Designing a minibinder against an ASCH domain-containing protein

Target sequence: MKFTAMKILTLIIKQKWFDAILSGEKTVETREVRPTNTKYISYRDNNTGKVYKKDSDVPESAWDSEKGVDTVINHYDAIQFWVGYEKNRPGALVEVKGVELVDVCDEETKEPIVYEHNGNEYTMTEIDYHLGKVIEKMNC

Starting binder sequence: MLGFDPYRERLLRRLEKDAELLLTLEFYLDDGRFIIVIRIYRFRDDVVVVIDVFERRGGRLRLRSSYIRVFSASSR

Co-folded model of the target and the binder:
Amino acid sequence: MKFTAMKILTLIIKQKWFDAILSGEKTVETREVRPTNTKYISYRDNNTGKVYKKDSDVPESAWDSEKGVDTVINHYDAIQFWVGYEKNRPGALVEVKGVELVDVCDEETKEPIVYEHNGNEYTMTEIDYHLGKVIEKMNC
Amino acid sequence: MLGFDPYRERLLRRLEKDAELLLTLEFYLDDGRFIIVIRIYRFRDDVVVVIDVFERRGGRLRLRSSYIRVFSASSR
């Protein structure tokens, strides 16, 4: 038998949404995904299989290759939510049941909205964490 | 391009360039919260069905899911 430590993502959340998670009203946590934020995705060089946290760390030869670079969703088993930054702030550890990257699209064309960062083209993307049970509460 | 599904984007680009669009159906569900767009293409000897599920949320349209099925005429 093998014991593996739980991988936890820590997020700050406002009281209103925290309460909605605890009540079960809110079952999906959505965050913007940008190349400047390394929490949510990483970048795989498909030639070597090596994974980098920042798009700027990926060798230019990988970007130029036919195999290219793919996004990889960072794995988390649960989210630790905290309401604010105070020492005795409310918190909850909540199971992650699923995760999806979602493109934001133009209302008229239904095409993904596109932007550039460090010479690479990206879609405007959000990440949806599908929440499961509340594992533990803190300072509630 | 890095994003939701680069394989889907490459396939759709090819279909738009080289395939015949046979039919587009749009369904508005849950008071317009979800929009399902079904596109059916003829691509060579194949029929390709693309089903996109959009969610309208917070003033944004989001591509939530995409399903692609290929039906080949060469089946025995």

The site on this ASCH domain-containing protein centres on a strand and loop running from E100 to P112, together with the stretch from E121 to D128. It mixes acidic side chains with hydrophobic ones. In the 76-residue starting binder, L61 and L63 make backbone hydrogen bonds with target C105 and D103, while nearby arginines form salt bridges with the target's acids. All structures and binding effects described here are computed, not measured. Each variant is built on the best design so far, called the baseline, and compared with it.

What does L2A do near the binder's N-terminus? Predicted binding is essentially unchanged, and the mutation is not kept. The leucine only grazes target E121 and Y122, and the alanine only grazes target T71. With so little contact in this design, there is probably little to lose by shortening the side chain.

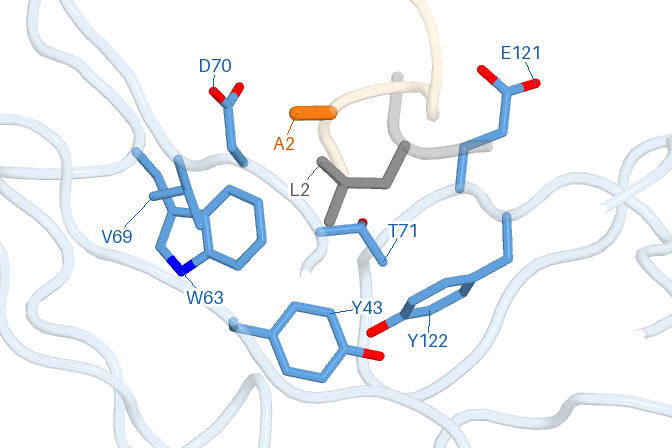
L2A beside target T71, E121 and Y122, with the old side chain in gray, the new one in orange and target residues in blue. Throughout, dashed lines are the polar contacts of just the one model drawn; the text goes by what most predictions agree on, which may be fewer bonds.

What about F4A, in the same loop? This variant is expected to be a much stronger binder and becomes the baseline. The phenylalanine rests on target L101, whereas the alanine touches both L101 and V102 and hydrogen-bonds through its backbone to D103. Its neighbours gain too: binder M1 meets target V114, binder L2 meets target V69, and the backbone of binder G3 bonds to target T71. The bulky ring may have been keeping the whole segment from settling against the target.

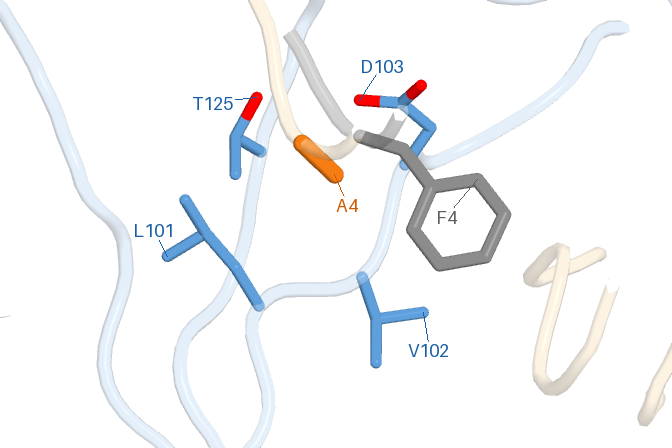
F4A with target L101, V102, D103 and T125.

How does G3H fare next door? Computed binding goes down, so glycine stays. The histidine retains the backbone hydrogen bond to target T71 and adds contact with target T123, to which binder L2 also gains a backbone bond. These gains do not explain the decline, though a large side chain may be awkward to fit in this loop.

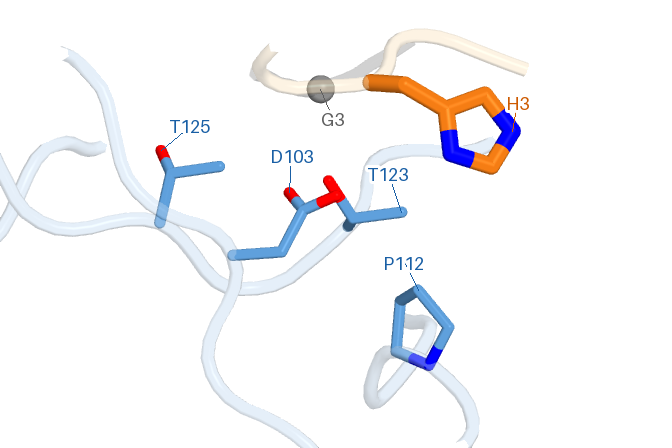
G3H with target D103, P112, T123 and T125.

What happens with L2P? Predicted binding is reduced, and the mutation is dropped. In the baseline carrying F4A, L2 nestles among target Y43, W63, V69, D70, T71 and Y122, and its backbone pairs with those of E121 and T123. Proline merely brushes target V69, T71 and T123. It has no amide hydrogen to donate and restricts the chain's shape, which plausibly costs both the pairing and the hydrophobic fit.

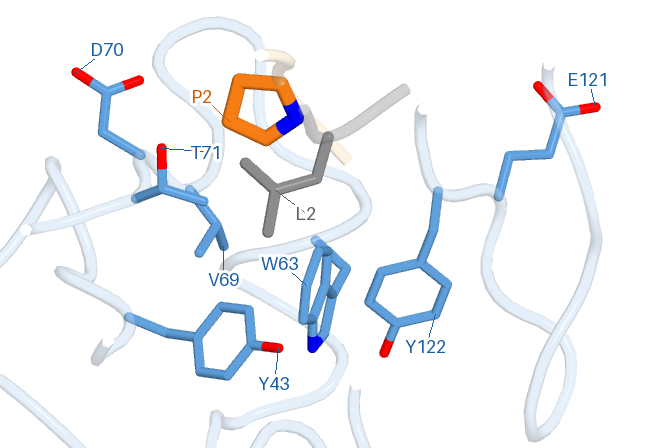
L2P with target Y43, W63, V69, T71 and Y122.

Does G58D make a difference? Computed binding stays about level, and the baseline stands. In this turn between the binder's third and fourth strands, neither glycine nor aspartate makes lasting contact with the target, so the new charge apparently has little to act on.

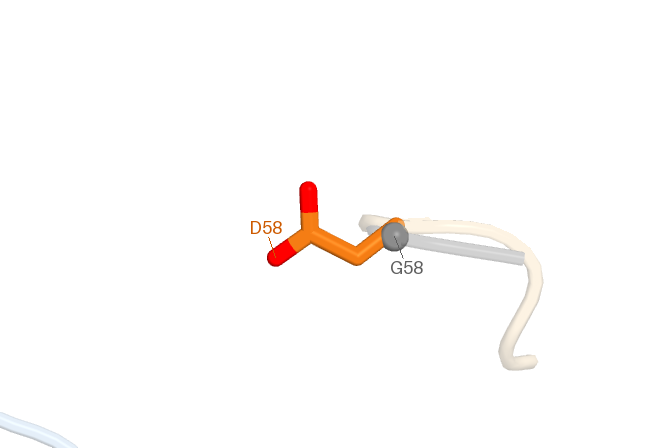
G58D, with no target residue close enough to be drawn.

What comes of A4W + P6Y + L61N? The variant is predicted to bind far worse and is set aside. In the baseline, A4 lies against target L101 and V102, P6 in the helix touches target D70, and L61 in the fourth strand contacts target C105 and E107. The variant cannot be placed reliably on the target, so its contacts are unknown. Crowding by tryptophan would fit the F4A result, but no single mutation can be blamed.

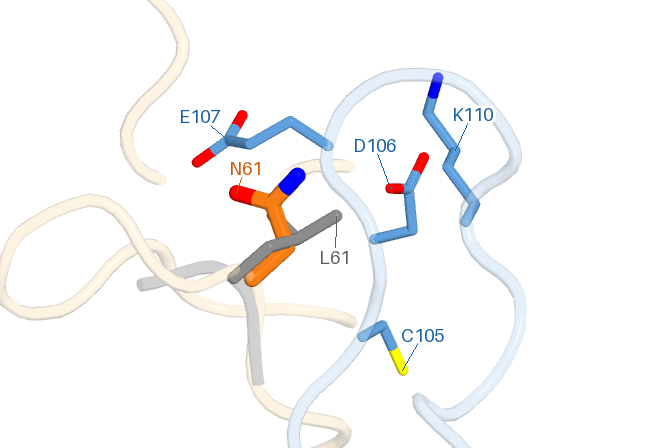
L61N with target C105, D106, E107 and K110, the variant laid onto the baseline's pose.

How does A4H + F54Y + R57A compare? Predicted binding is greatly reduced, and none of these is kept. H4 adds a hydrogen bond to target D103, and Y54, in the third strand, adds one to the backbone of target K110. A57 loses the arginine's hydrogen bond and packing with target T30. That loss or the bulk at position 4 could be responsible; extra hydrogen bonds evidently do not guarantee a better design.

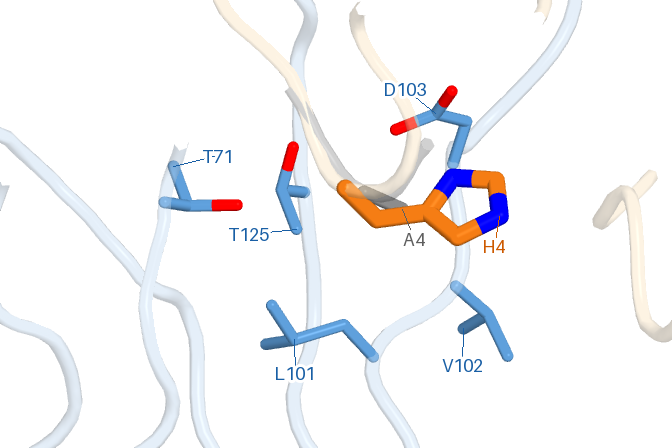
A4H with target T71, L101, V102 and D103.

And A4T + G59Y + R62Y? Computed binding goes down sharply, leaving the baseline in place. T4 hydrogen-bonds to target D103, while Y59 in the turn finds no steady partner. In the fourth strand, Y62 lies against target V102 and V104 and hydrogen-bonds to E126, but gives up the arginine's salt bridges with E126 and D128. Binder R57 also shifts from target T30 to D128. Removing a positive charge from this acidic patch is a plausible cost, though it is not tested alone.

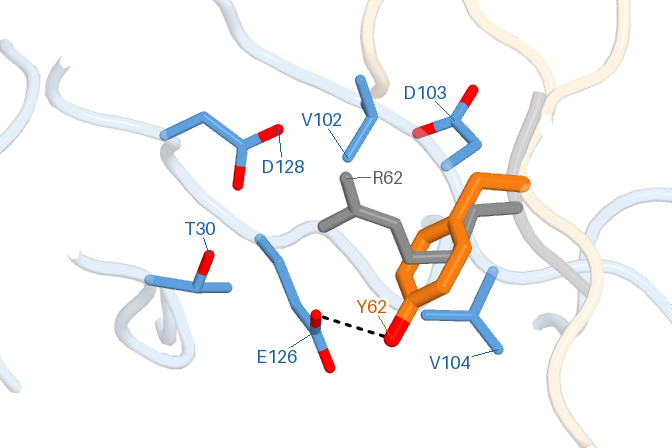
R62Y with target V102, V104, E126 and D128.

What is the effect of A4H + R56V + R64M? This is expected to be a much weaker binder and is not carried forward. H4 touches target L101 and D103 but lacks alanine's backbone hydrogen bond. V56 loses the salt bridge with target E107, and M64 trades the one with target E100 for nonpolar contact with V102. Both the lost charge pairs and the altered loop may contribute.

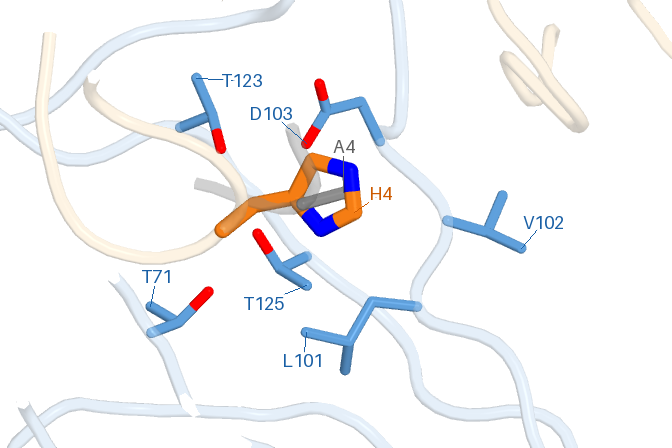
A4H with target L101, D103, T123 and T125.

Where does L2R + A4F + P6R lead? The variant is predicted to bind worse, so the baseline holds. R2 gives up the leucine's hydrophobic surroundings and backbone pairing for a salt bridge with target E121. F4 sits on a different patch, including target P35, Y43 and Y122, and R6 pairs with target D103 where proline touched D70. The N-terminal segment appears to rearrange, with new contacts that do not repay the old.

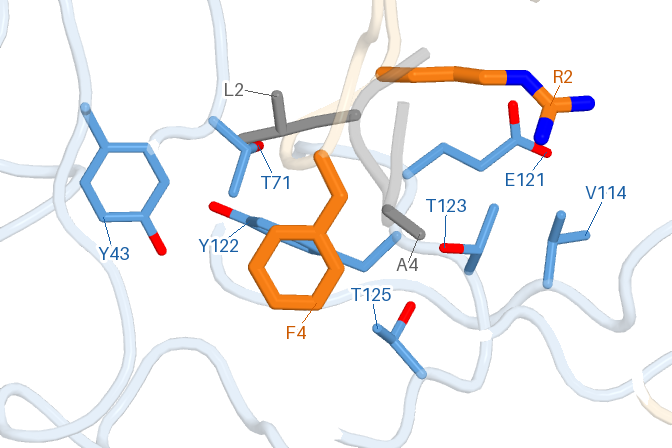
L2R and A4F with target Y43, E121, Y122 and T125, the old binder laid onto the new pose.

What does G59S + L61A + L63Y do around the fourth strand? Predicted binding falls steeply, and the set is discarded. The backbone bonds to target C105 and D103 survive, S59 adds another with target E107, and Y63 leans on target D103. However, A61 loses the leucine's packing against target C105, binder R57 leaves target T30, and binder R60 loses its salt bridge with target E126. Backbone pairing seems insufficient without the surrounding side-chain contacts.

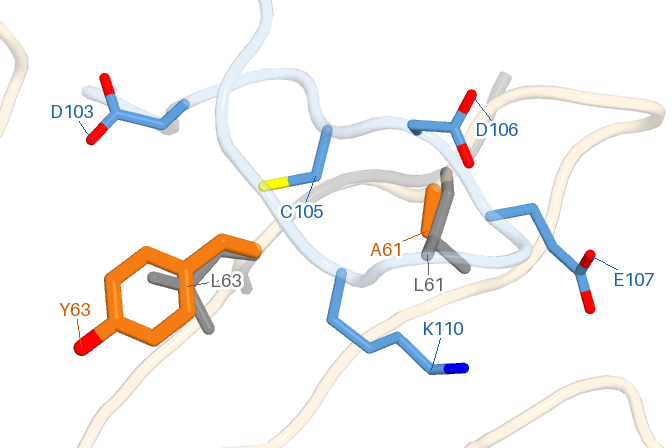
L61A and L63Y with target D103, C105, E107 and K110.

How does A4T + P6Q + E26R turn out? It is predicted to bind much worse and is not adopted. T4 and Q6 hydrogen-bond to target D103 and D70 respectively, but reversing the charge at position 26, in the first strand, removes a salt bridge with target K110. Binder L2, G3 and I35 also lose contacts with target V69, T71 and K110 respectively, and binder R57 moves near the like-charged target K26. The damage may have several sources.

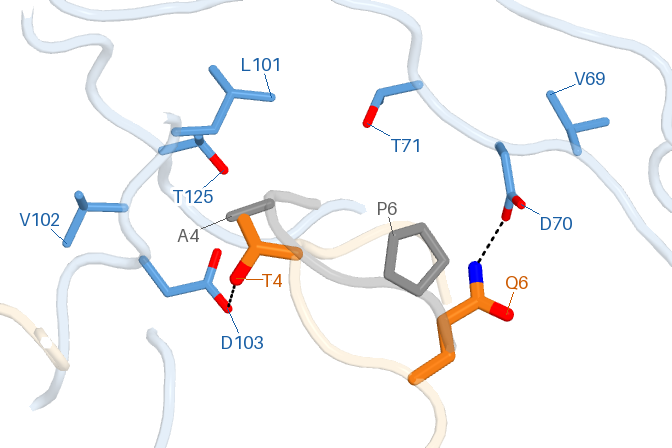
A4T and P6Q with target D70, T71, L101 and D103.

What follows from G3A + F54L + G59E? Predicted binding is improved, and all three mutations enter the baseline. A3 rests against target T123 in place of glycine's backbone bond to T71. L54 keeps the phenylalanine's contacts with target C105 and K110, and E59, like glycine, only skims target E107. Elsewhere, R8 and R13 in the binder's helix gain salt bridges with target E111 and E121, while binder M1 and L61 lose some packing. The benefit may come from a small repositioning that engages the helix, but no one mutation can be credited.

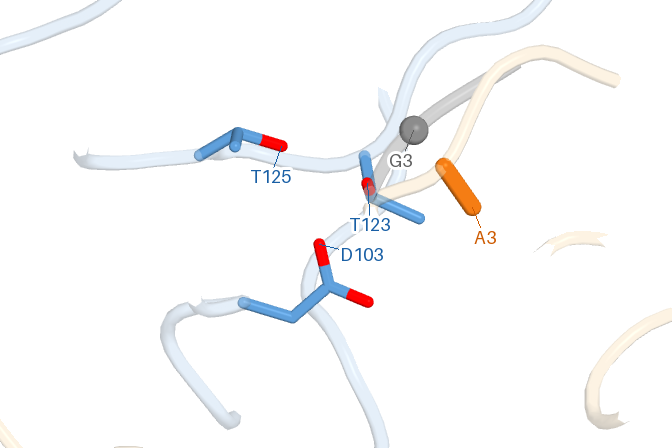
G3A with target D103, T123 and T125.

What if A3G puts the glycine back? Predicted binding is about the same, so A3 remains. Glycine exchanges the contact with target T123 for the backbone bond to T71, while binder M1 and E9 pick up contact with target T123. This suggests that the preceding gain owes more to F54L, G59E or both than to G3A.

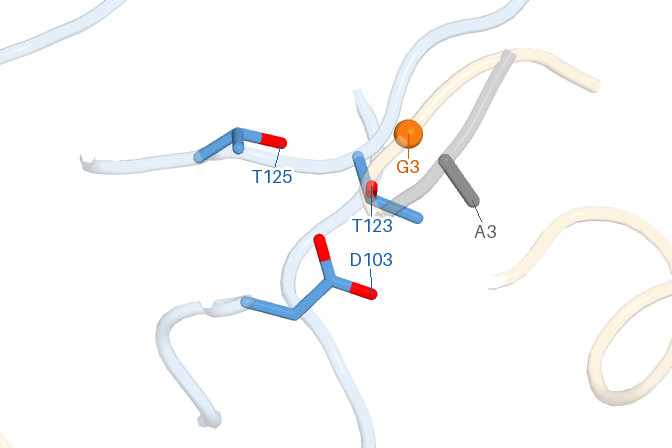
A3G with target D103, T123 and T125.

How does the design respond to L12H + R39H + R56Y? Computed binding hardly moves, and the baseline is retained. Helix position 12 has only slight contact with target E111 either way. In the second strand, H39 loses the arginine's salt bridge with target E111 and its hydrogen bond to the T109 backbone. Y56 replaces a salt bridge with target E107 by a hydrogen bond and packing. Either these charge pairs matter little, or gains and losses cancel.

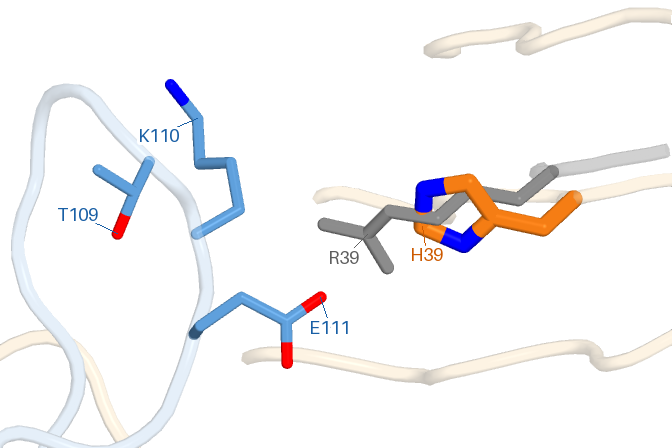
R39H with target T109, K110 and E111.

What does L54P do in the third strand? The variant is expected to be a far weaker binder, so leucine stays. L54 sits against target C105 and K110, but with proline no dependable arrangement of the complex emerges. Proline interrupts the hydrogen bonding of a sheet, so it may distort the binder's own fold as well as remove a contact.

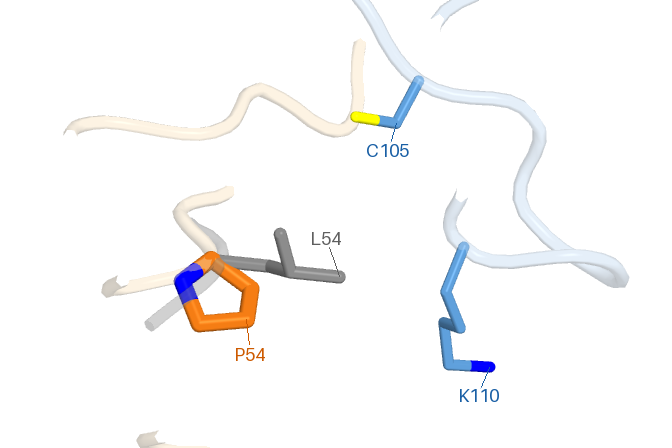
L54P with target C105 and K110.

How about L2V? Predicted binding is effectively unchanged, and the mutation is not taken up. Valine keeps the backbone pairing with target E121 and T123 and still reaches the aromatic Y43, W63 and Y122, though it no longer lies against V69, D70 or T71. Binder A3 gains a backbone bond to target T71. Set beside L2P, this suggests that the pairing and the aromatic contacts are what count most here.

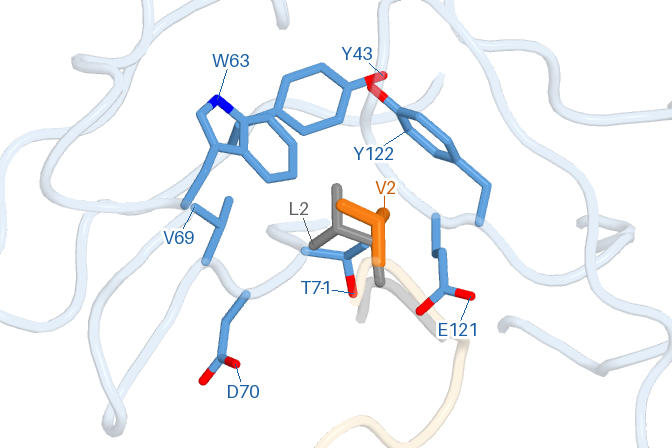
L2V with target Y43, W63, E121 and Y122.

What does the charge reversal E16K do in the helix? Computed binding holds steady, and the baseline is kept. The glutamate lies near the like-charged target E111, and lysine turns that into a salt bridge. Binder E9 also ceases to sit near that acid, while binder E26 loses contact with target K110. The contacts do not explain the lack of gain, although salt bridges exposed to water often contribute little.

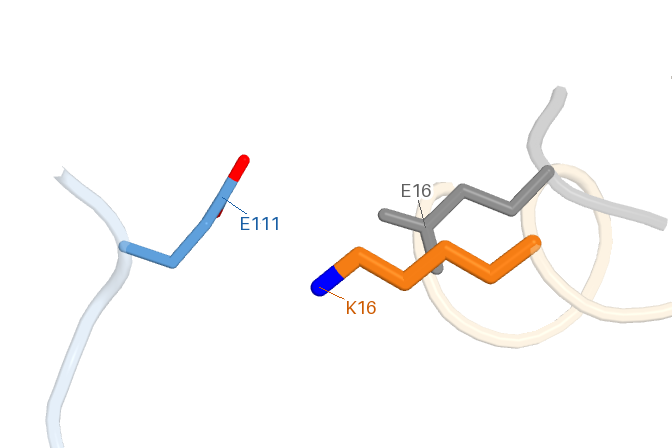
E16K with target E111.

Which design is best overall? It is the one carrying G3A + F4A + F54L + G59E, which is predicted to bind far better than the start and has a confidently modelled interface.

Final binder sequence: MLAADPYRERLLRRLEKDAELLLTLEFYLDDGRFIIVIRIYRFRDDVVVVIDVLERRGERLRLRSSYIRVFSASSR

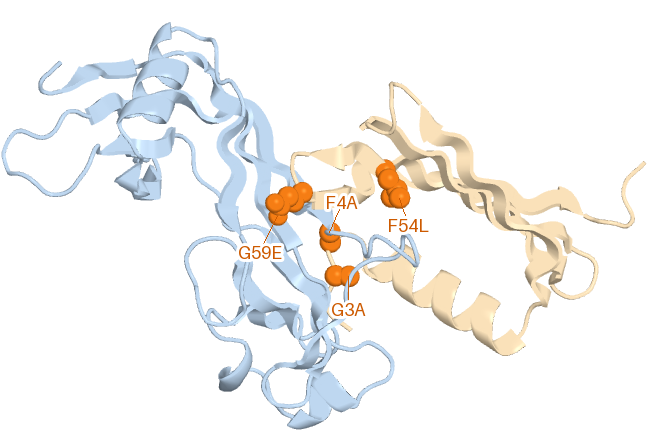
The whole final complex, with the target in pale blue, the binder in pale orange and the side chains that differ from the start as orange spheres.

What, then, does this target want from a binder? The predictions favor an N-terminal loop that lies close against it. That means leucine or valine at binder position 2, facing target Y43, W63 and Y122, glycine or alanine at position 3, and alanine at position 4, beside target L101 and V102. Shrinking position 4 is the clearest single gain, and every variant that enlarges it again fares worse, although each also carries other mutations.

Along the sheet, the predictions favor keeping L61 and L63 paired with the backbone of target C105 and D103, with a hydrophobic residue such as leucine at position 54 against target C105 and K110. They also favor arginines at binder positions 57, 60, 62 and 64, facing target T30, E100, E126 and D128, though that evidence comes from contacts and combined mutations. Charge pairing with target E111 from binder positions 16 and 39 appears optional. They disfavor proline at positions 2 and 54, bulk at positions 3 and 4, and combinations that gain hydrogen bonds while disturbing the arginines at positions 57 to 64.